Q: The target is a bacterial DUF2249 domain-containing protein.

Target sequence: MSDTEQVLDVRNEPPFRRHELIFRTYQALQPGEGFLLVNDHDPKPLYYQFSAEHAGEFTWDYVETGPDVWRVRIGRTAP

Starting nanobody, numbered sequentially: QVQLVESGGGLVQAGGSLRLSCAASGRIFSNSIMGWFRQAPGKEREFVAVVMWGDGSTDYAHSVKGRFTISRDNAKNTVYLQMNSLKPEDTAVYYCAVIELPSRGRNRVYWGQGTQVTVSS

The two are predicted to dock like this:
Amino acid sequence: MSDTEQVLDVRNEPPFRRHELIFRTYQALQPGEGFLLVNDHDPKPLYYQFSAEHAGEFTWDYVETGPDVWRVRIGRTAP
Amino acid sequence: QVQLVESGGGLVQAGGSLRLSCAASGRIFSNSIMGWFRQAPGKEREFVAVVMWGDGSTDYAHSVKGRFTISRDNAKNTVYLQMNSLKPEDTAVYYCAVIELPSRGRNRVYWGQGTQVTVSS
């Protein structure tokens, strides 16, 4: 089985579309799956949303913390 | 254990203002986030505004920037949401939340029961 990590680069997306793309990608994950979010600033507001609505169901791991490129691995917890 | 009590909701005309309050009982750790989320009928609950409890920094949803202001009173374990220039699309149940971010383990979220805000045109 391929374990190729999905990459979602939203840097060329208008800010108002980034939230929809990110949550759609997250909602499509199976348990234990994840994707790498690539953004041009700290996606901290998104972390608040995940923390409030998906507590205990998601993982959030910074891979790169700017200043120009922010990479966060977002995942769905395994059962 | 944290319990949250919201107040200040109501009916207001478009362009009007409301101020929500949320008092927390129990201890709020310095690495916690406290703030407001809202849920309109038939929609998912969405982030509105937060304050980081340790350093007082704030963050806002794009849709409310410039119209809403979150503030805190650390001595009273209370956050406030000043909502100005209200629009009908701001109509929702507003929930207060405390998000605990432990160094180990999963985040914990405590929710209030919600306060209704209705903005009429």

All structures and binding changes here are computer predictions, with nothing measured at the bench.

How does a mutant fare with the binder's valine 50 to leucine in CDR2 and arginine 106 to glycine in CDR3?

A: It scores below the starting design, which remains the incumbent. Neither has a reliably modelled placement on the target, so contacts cannot explain the difference.

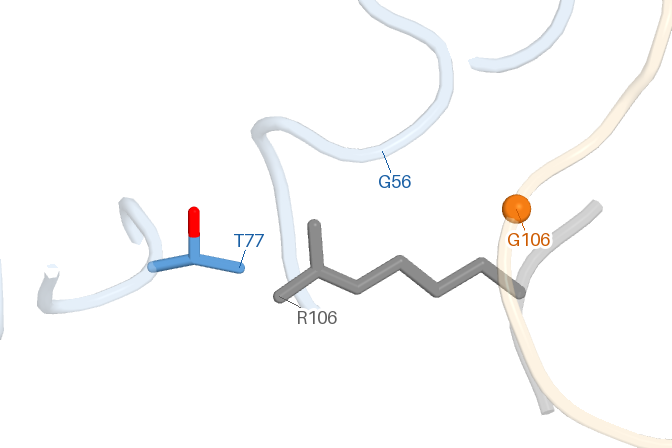
Arginine 106 to glycine with target Gly56 and Thr77, showing the old side chain in gray, the new in orange and target residues in blue. The close-ups each come from a single predicted structure, whose polar contacts are dashed; the text follows the consensus of the predictions, so the two can differ.

Q: What about leucine 101 to glutamine, in CDR3?

A: That is expected to help, and the mutant becomes the incumbent. With Leu101 the binding mode is uncertain, whereas Gln101 hydrogen-bonds to the target's Tyr47. An amide offers a polar partner that leucine cannot, which may help settle the loop.

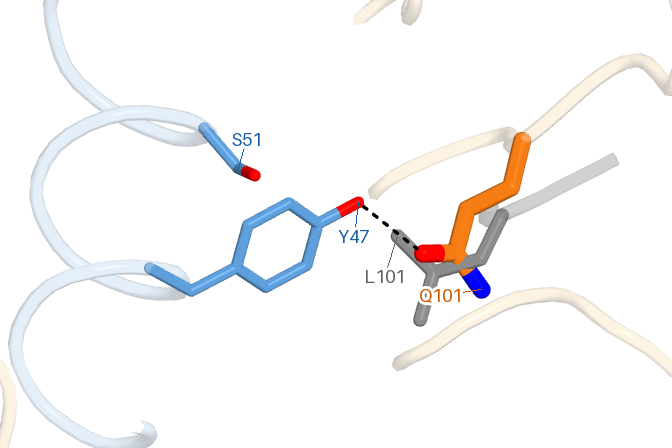
Leucine 101 to glutamine, with target Tyr47 and Ser51.

Q: And valine 50 to alanine with isoleucine 99 to tyrosine, in CDR3?

A: The pair comes out far behind in the prediction. In the incumbent, Val50 rests against target Tyr48 and Ile99 against target Ser51; the mutant cannot be placed with confidence. Alanine may leave a gap, or tyrosine may crowd the helix.

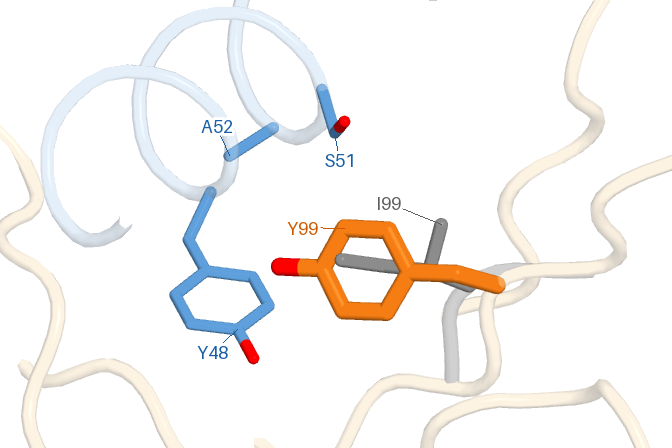
Isoleucine 99 to tyrosine, with target Tyr48, Ser51 and Ala52.

Q: What comes of serine 32 to alanine in CDR1, plus serine 103 to glycine in CDR3?

A: This mutant scores above the incumbent and replaces it. Neither position consistently touches the target before or after, but the binder's Asn107 gains a hydrogen bond to target Ser51. The effect may be indirect, through loop shape, and cannot be assigned to either edit.

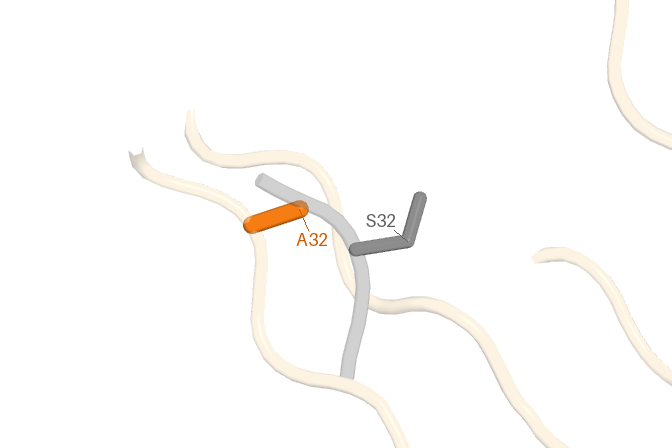
Serine 32 to alanine, with no target residue near enough to draw.

Q: How about aspartate 59 to glutamate, in CDR2?

A: It comes out ahead in the prediction and is kept. Asp59 hydrogen-bonds to target Tyr48 and lies against it. Glu59 gives up the bond but touches both Tyr48 and Pro45, while the binder's Phe37 loses contact with Tyr48. The charge is the same, so the longer reach along the helix is the likely benefit.

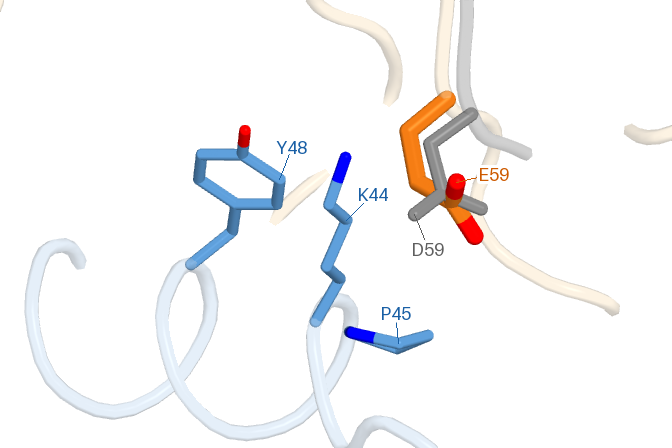
Aspartate 59 to glutamate, with target Lys44, Pro45 and Tyr48.

Q: Take arginine 106 to phenylalanine with asparagine 107 to glutamine, both in CDR3.

A: Together they are expected to help, and both enter the incumbent. Arg106 lies against target Gly56 and Thr77, whereas Phe106 covers Thr59 and Thr77, whose methyl groups may suit a nonpolar ring. Gln107 keeps asparagine's hydrogen bonds to target Tyr47 and Ser51 and its contact with Phe58. Being longer, it also reaches Gly56 and bonds to its backbone. The binder's Phe37 now meets target Ser51. Either edit could account for the gain.

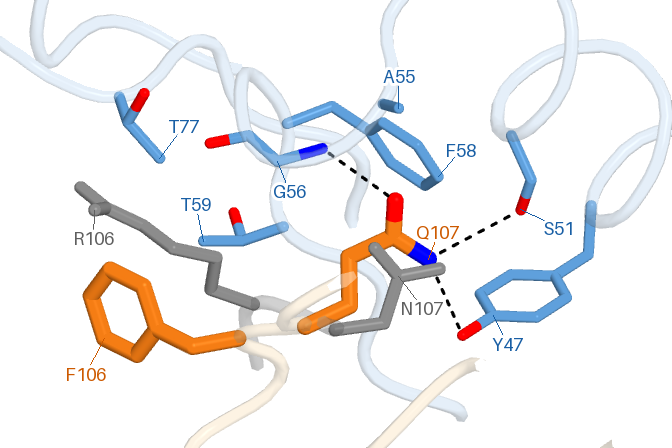
Arginine 106 to phenylalanine and asparagine 107 to glutamine, with target Tyr47, Ser51, Ala55, Gly56, Phe58, Thr59 and Thr77.

Q: What does arginine 104 to tyrosine do in that loop?

A: It scores far below the incumbent. Arg104 only grazes target Thr59 and Asp61, and Tyr104 only Asp61, so local contacts explain little. Elsewhere, Gln107 loses its bond to target Tyr47, Gln101 gains one, and framework contacts rearrange. Arginine's positive charge near Asp61 may help position the loop.

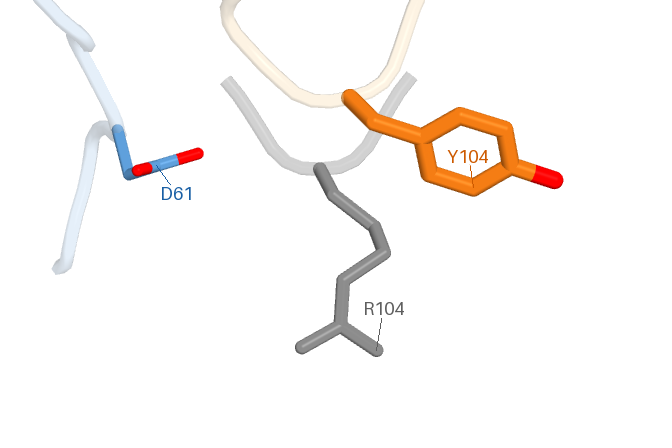
Arginine 104 to tyrosine, with target Asp61.

Q: And isoleucine 33 to leucine in CDR1, with glutamate 59 back to aspartate?

A: These are expected to hurt badly. Leu33 touches target Tyr48, as Ile33 does. Asp59 regains its hydrogen bond to Tyr48 but lacks the contact Glu59 now makes with target Lys44. The binder shifts, with its Arg45 leaving target Ala52 and forming a salt bridge to Glu53. The result fits the earlier preference for glutamate, though leucine may contribute, and shows that new polar bonds need not mean a better design.

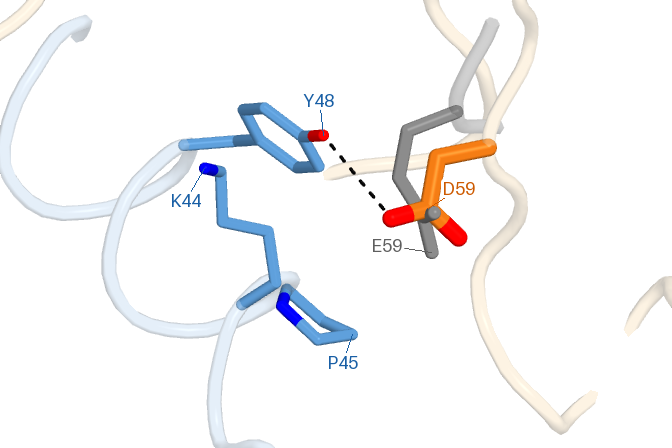
Glutamate 59 to aspartate, with target Lys44, Pro45 and Tyr48.

Q: What of valine 50 to threonine alongside glycine 105 to tyrosine, in CDR3?

A: The prediction puts this mutant far behind, with no dependable placement. In the incumbent, Gly105 hydrogen-bonds through its backbone to target Asp61 and to the backbone of Trp60. A bulky ring could obstruct that approach, while threonine brings a hydroxyl to Val50's nonpolar contact with target Tyr48. Either might be responsible.

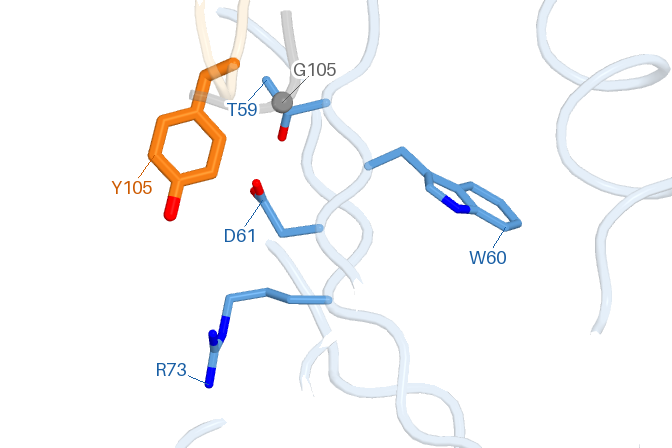
Glycine 105 to tyrosine, overlaid on the incumbent's pose, with target Thr59, Trp60, Asp61 and Arg73.

Q: Suppose the only edit is glycine 105 to threonine.

A: That scores far below the incumbent. Both backbone bonds disappear, Thr105 merely brushes target Phe58 and Thr59, and neighboring Phe106 comes away from target Thr59 and Thr77. Glycine's flexibility and lack of a side chain probably let the loop lie close to the target's strand.

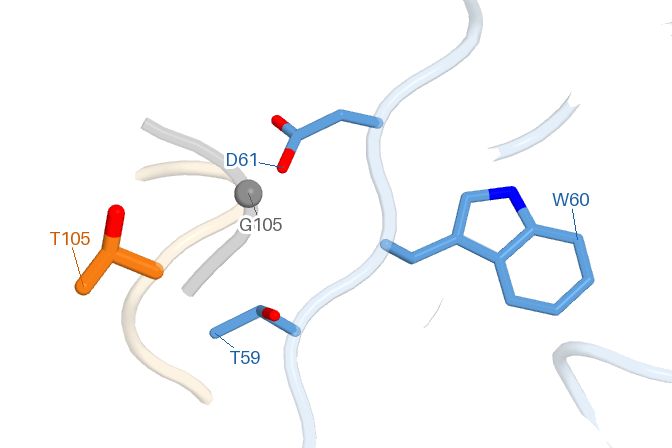
Glycine 105 to threonine, with target Thr59, Trp60 and Asp61.

Q: How does phenylalanine 106 back to arginine fare with valine 109 to threonine, also in CDR3?

A: The combination is expected to hurt greatly. Phe106 covers the target's two threonines and Val109 sits against its Ala55, but the mutant has no trustworthy pose. Both edits make nonpolar contacts more polar. Arg106 is compatible with a defined pose in earlier designs, so it may not be the main cause.

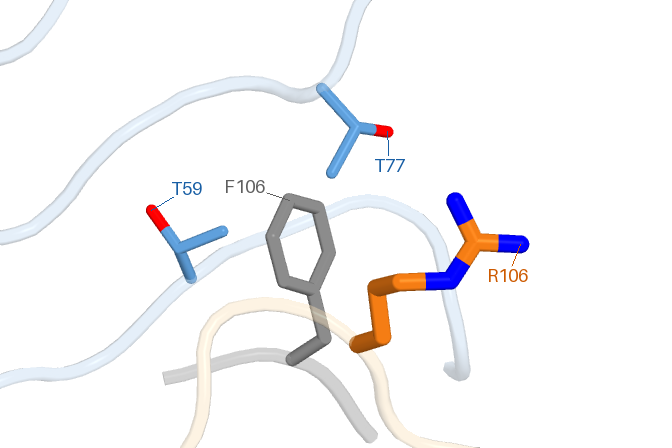
Phenylalanine 106 to arginine, overlaid on the incumbent's pose, with target Thr59 and Thr77.

Q: What about glutamine 107 to histidine?

A: Histidine comes out far behind in the prediction. Gln107 bonds to target Tyr47, Ser51 and the Gly56 backbone, while the mutant's placement is uncertain. Histidine can hydrogen-bond too, but its rigid ring presumably cannot match the amide's geometry.

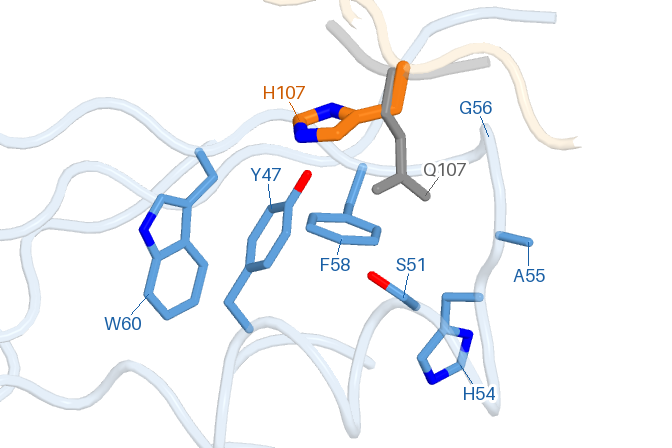
Glutamine 107 to histidine, overlaid on the incumbent's pose, with target Tyr47, Ser51, His54, Ala55, Gly56, Phe58 and Trp60.

Q: And glutamine 107 to leucine?

A: It scores far lower than the incumbent, again without a settled pose. Leucine is about glutamine's size, but its side chain cannot make those hydrogen bonds. Filling the space beside target Phe58 is apparently not enough.

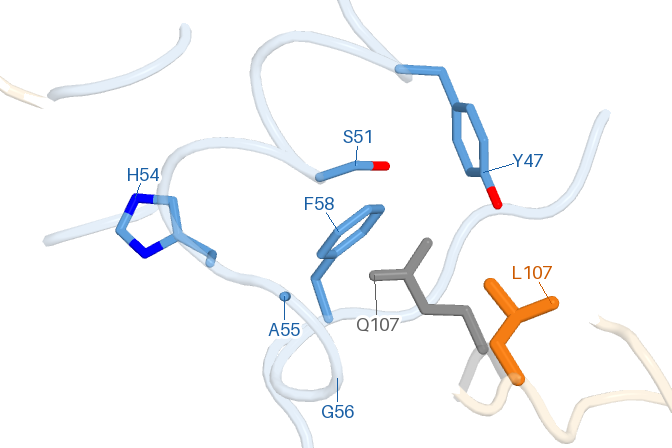
Glutamine 107 to leucine, overlaid on the incumbent's pose, with target Tyr47, Ser51, His54, Ala55, Gly56 and Phe58.

Q: What happens with phenylalanine 106 to proline plus valine 109 to glycine?

A: A large drop is predicted. Pro106 keeps target Thr77 but loses Thr59, and Gly109 has no steady contact in place of valine's with Ala55. Gly105 loses its bond to target Trp60, and Gln107 its bond to Tyr47. New contacts, including the binder's Glu100 and Pro102 with Tyr47, do not compensate. Reduced packing and a reshaped loop could both matter.

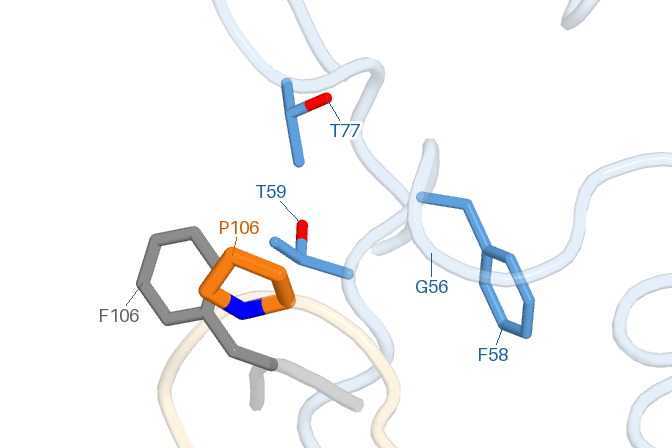
Phenylalanine 106 to proline, with target Gly56, Phe58, Thr59 and Thr77.

Q: How about glycine 105 to proline?

A: The mutant scores far below the incumbent and has no clear binding mode. Proline restricts the backbone and lacks its amide hydrogen, so it seems poorly suited to reproducing glycine's bonds with target Trp60 and Asp61.

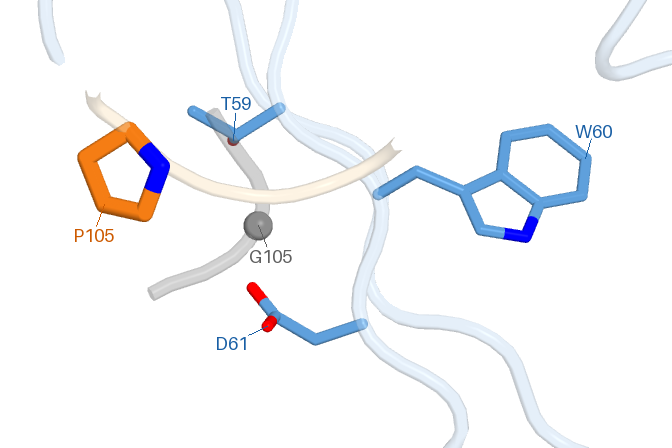
Glycine 105 to proline, overlaid on the incumbent's pose, with target Thr59, Trp60 and Asp61.

Q: And arginine 104 to leucine with glutamine 107 to proline?

A: The pair is expected to hurt severely, and no reliable pose emerges. Leucine removes the charge near target Asp61, and proline removes the amide that bonds to target Tyr47, Ser51 and Gly56. Other single edits at each position also fall far behind, so both may contribute.

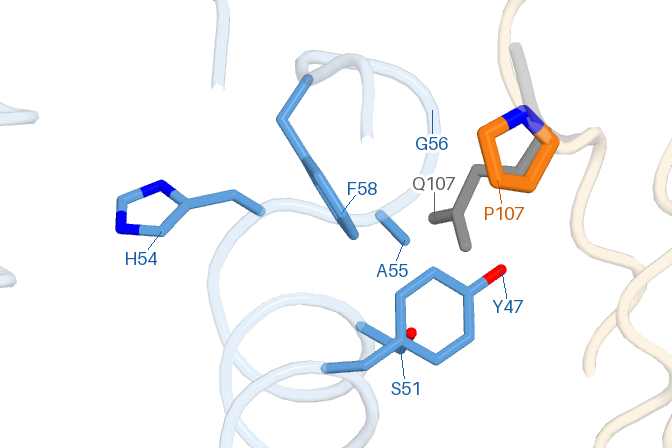
Glutamine 107 to proline, overlaid on the incumbent's pose, with target Tyr47, Ser51, His54, Ala55, Gly56 and Phe58.

Q: Which design is best overall?

A: The incumbent carrying Ala32, Glu59, Gln101, Gly103, Phe106 and Gln107. It scores far above the start, with moderate confidence in its predicted interface.

Its sequence: QVQLVESGGGLVQAGGSLRLSCAASGRIFSNAIMGWFRQAPGKEREFVAVVMWGDGSTEYAHSVKGRFTISRDNAKNTVYLQMNSLKPEDTAVYYCAVIEQPGRGFQRVYWGQGTQVTVSS

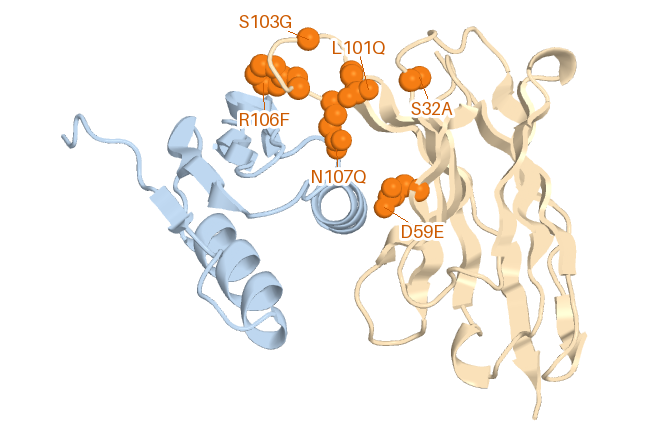
The final complex, with the target pale blue, the binder pale orange and side chains that differ from the start as orange spheres.

Q: What does this target want from a binder?

A: The predictions favor a CDR3 with glycine at 105, bonding through its backbone to target Trp60 and Asp61, and an amide at 107 for target Tyr47 and Ser51. The best design pairs Gln107 with Phe106 over the target's threonines and keeps nonpolar Val109 against its Ala55, though those preferences rest on combined edits. Arg104 and Gln101 are also favored, despite slight or inconsistent direct contact.

Along the target's helix, Tyr48 is met by the binder's hydrophobic Ile33, Phe47 and Val50, and by position 59, where glutamate is preferred to aspartate. The binder's framework Phe37, Arg45 and Trp111 cover target Ser51, Ala52 and Ala55. Its Glu44 lies near the like-charged target Glu53, a possible weakness that remains untested.

The predictions argue against replacing Gly105, swapping the amide at 107 for a ring or hydrocarbon, or putting tyrosine at 104. Less certainly, they also discourage shrinking the nonpolar side chains at 50, 106 and 109 or making them polar.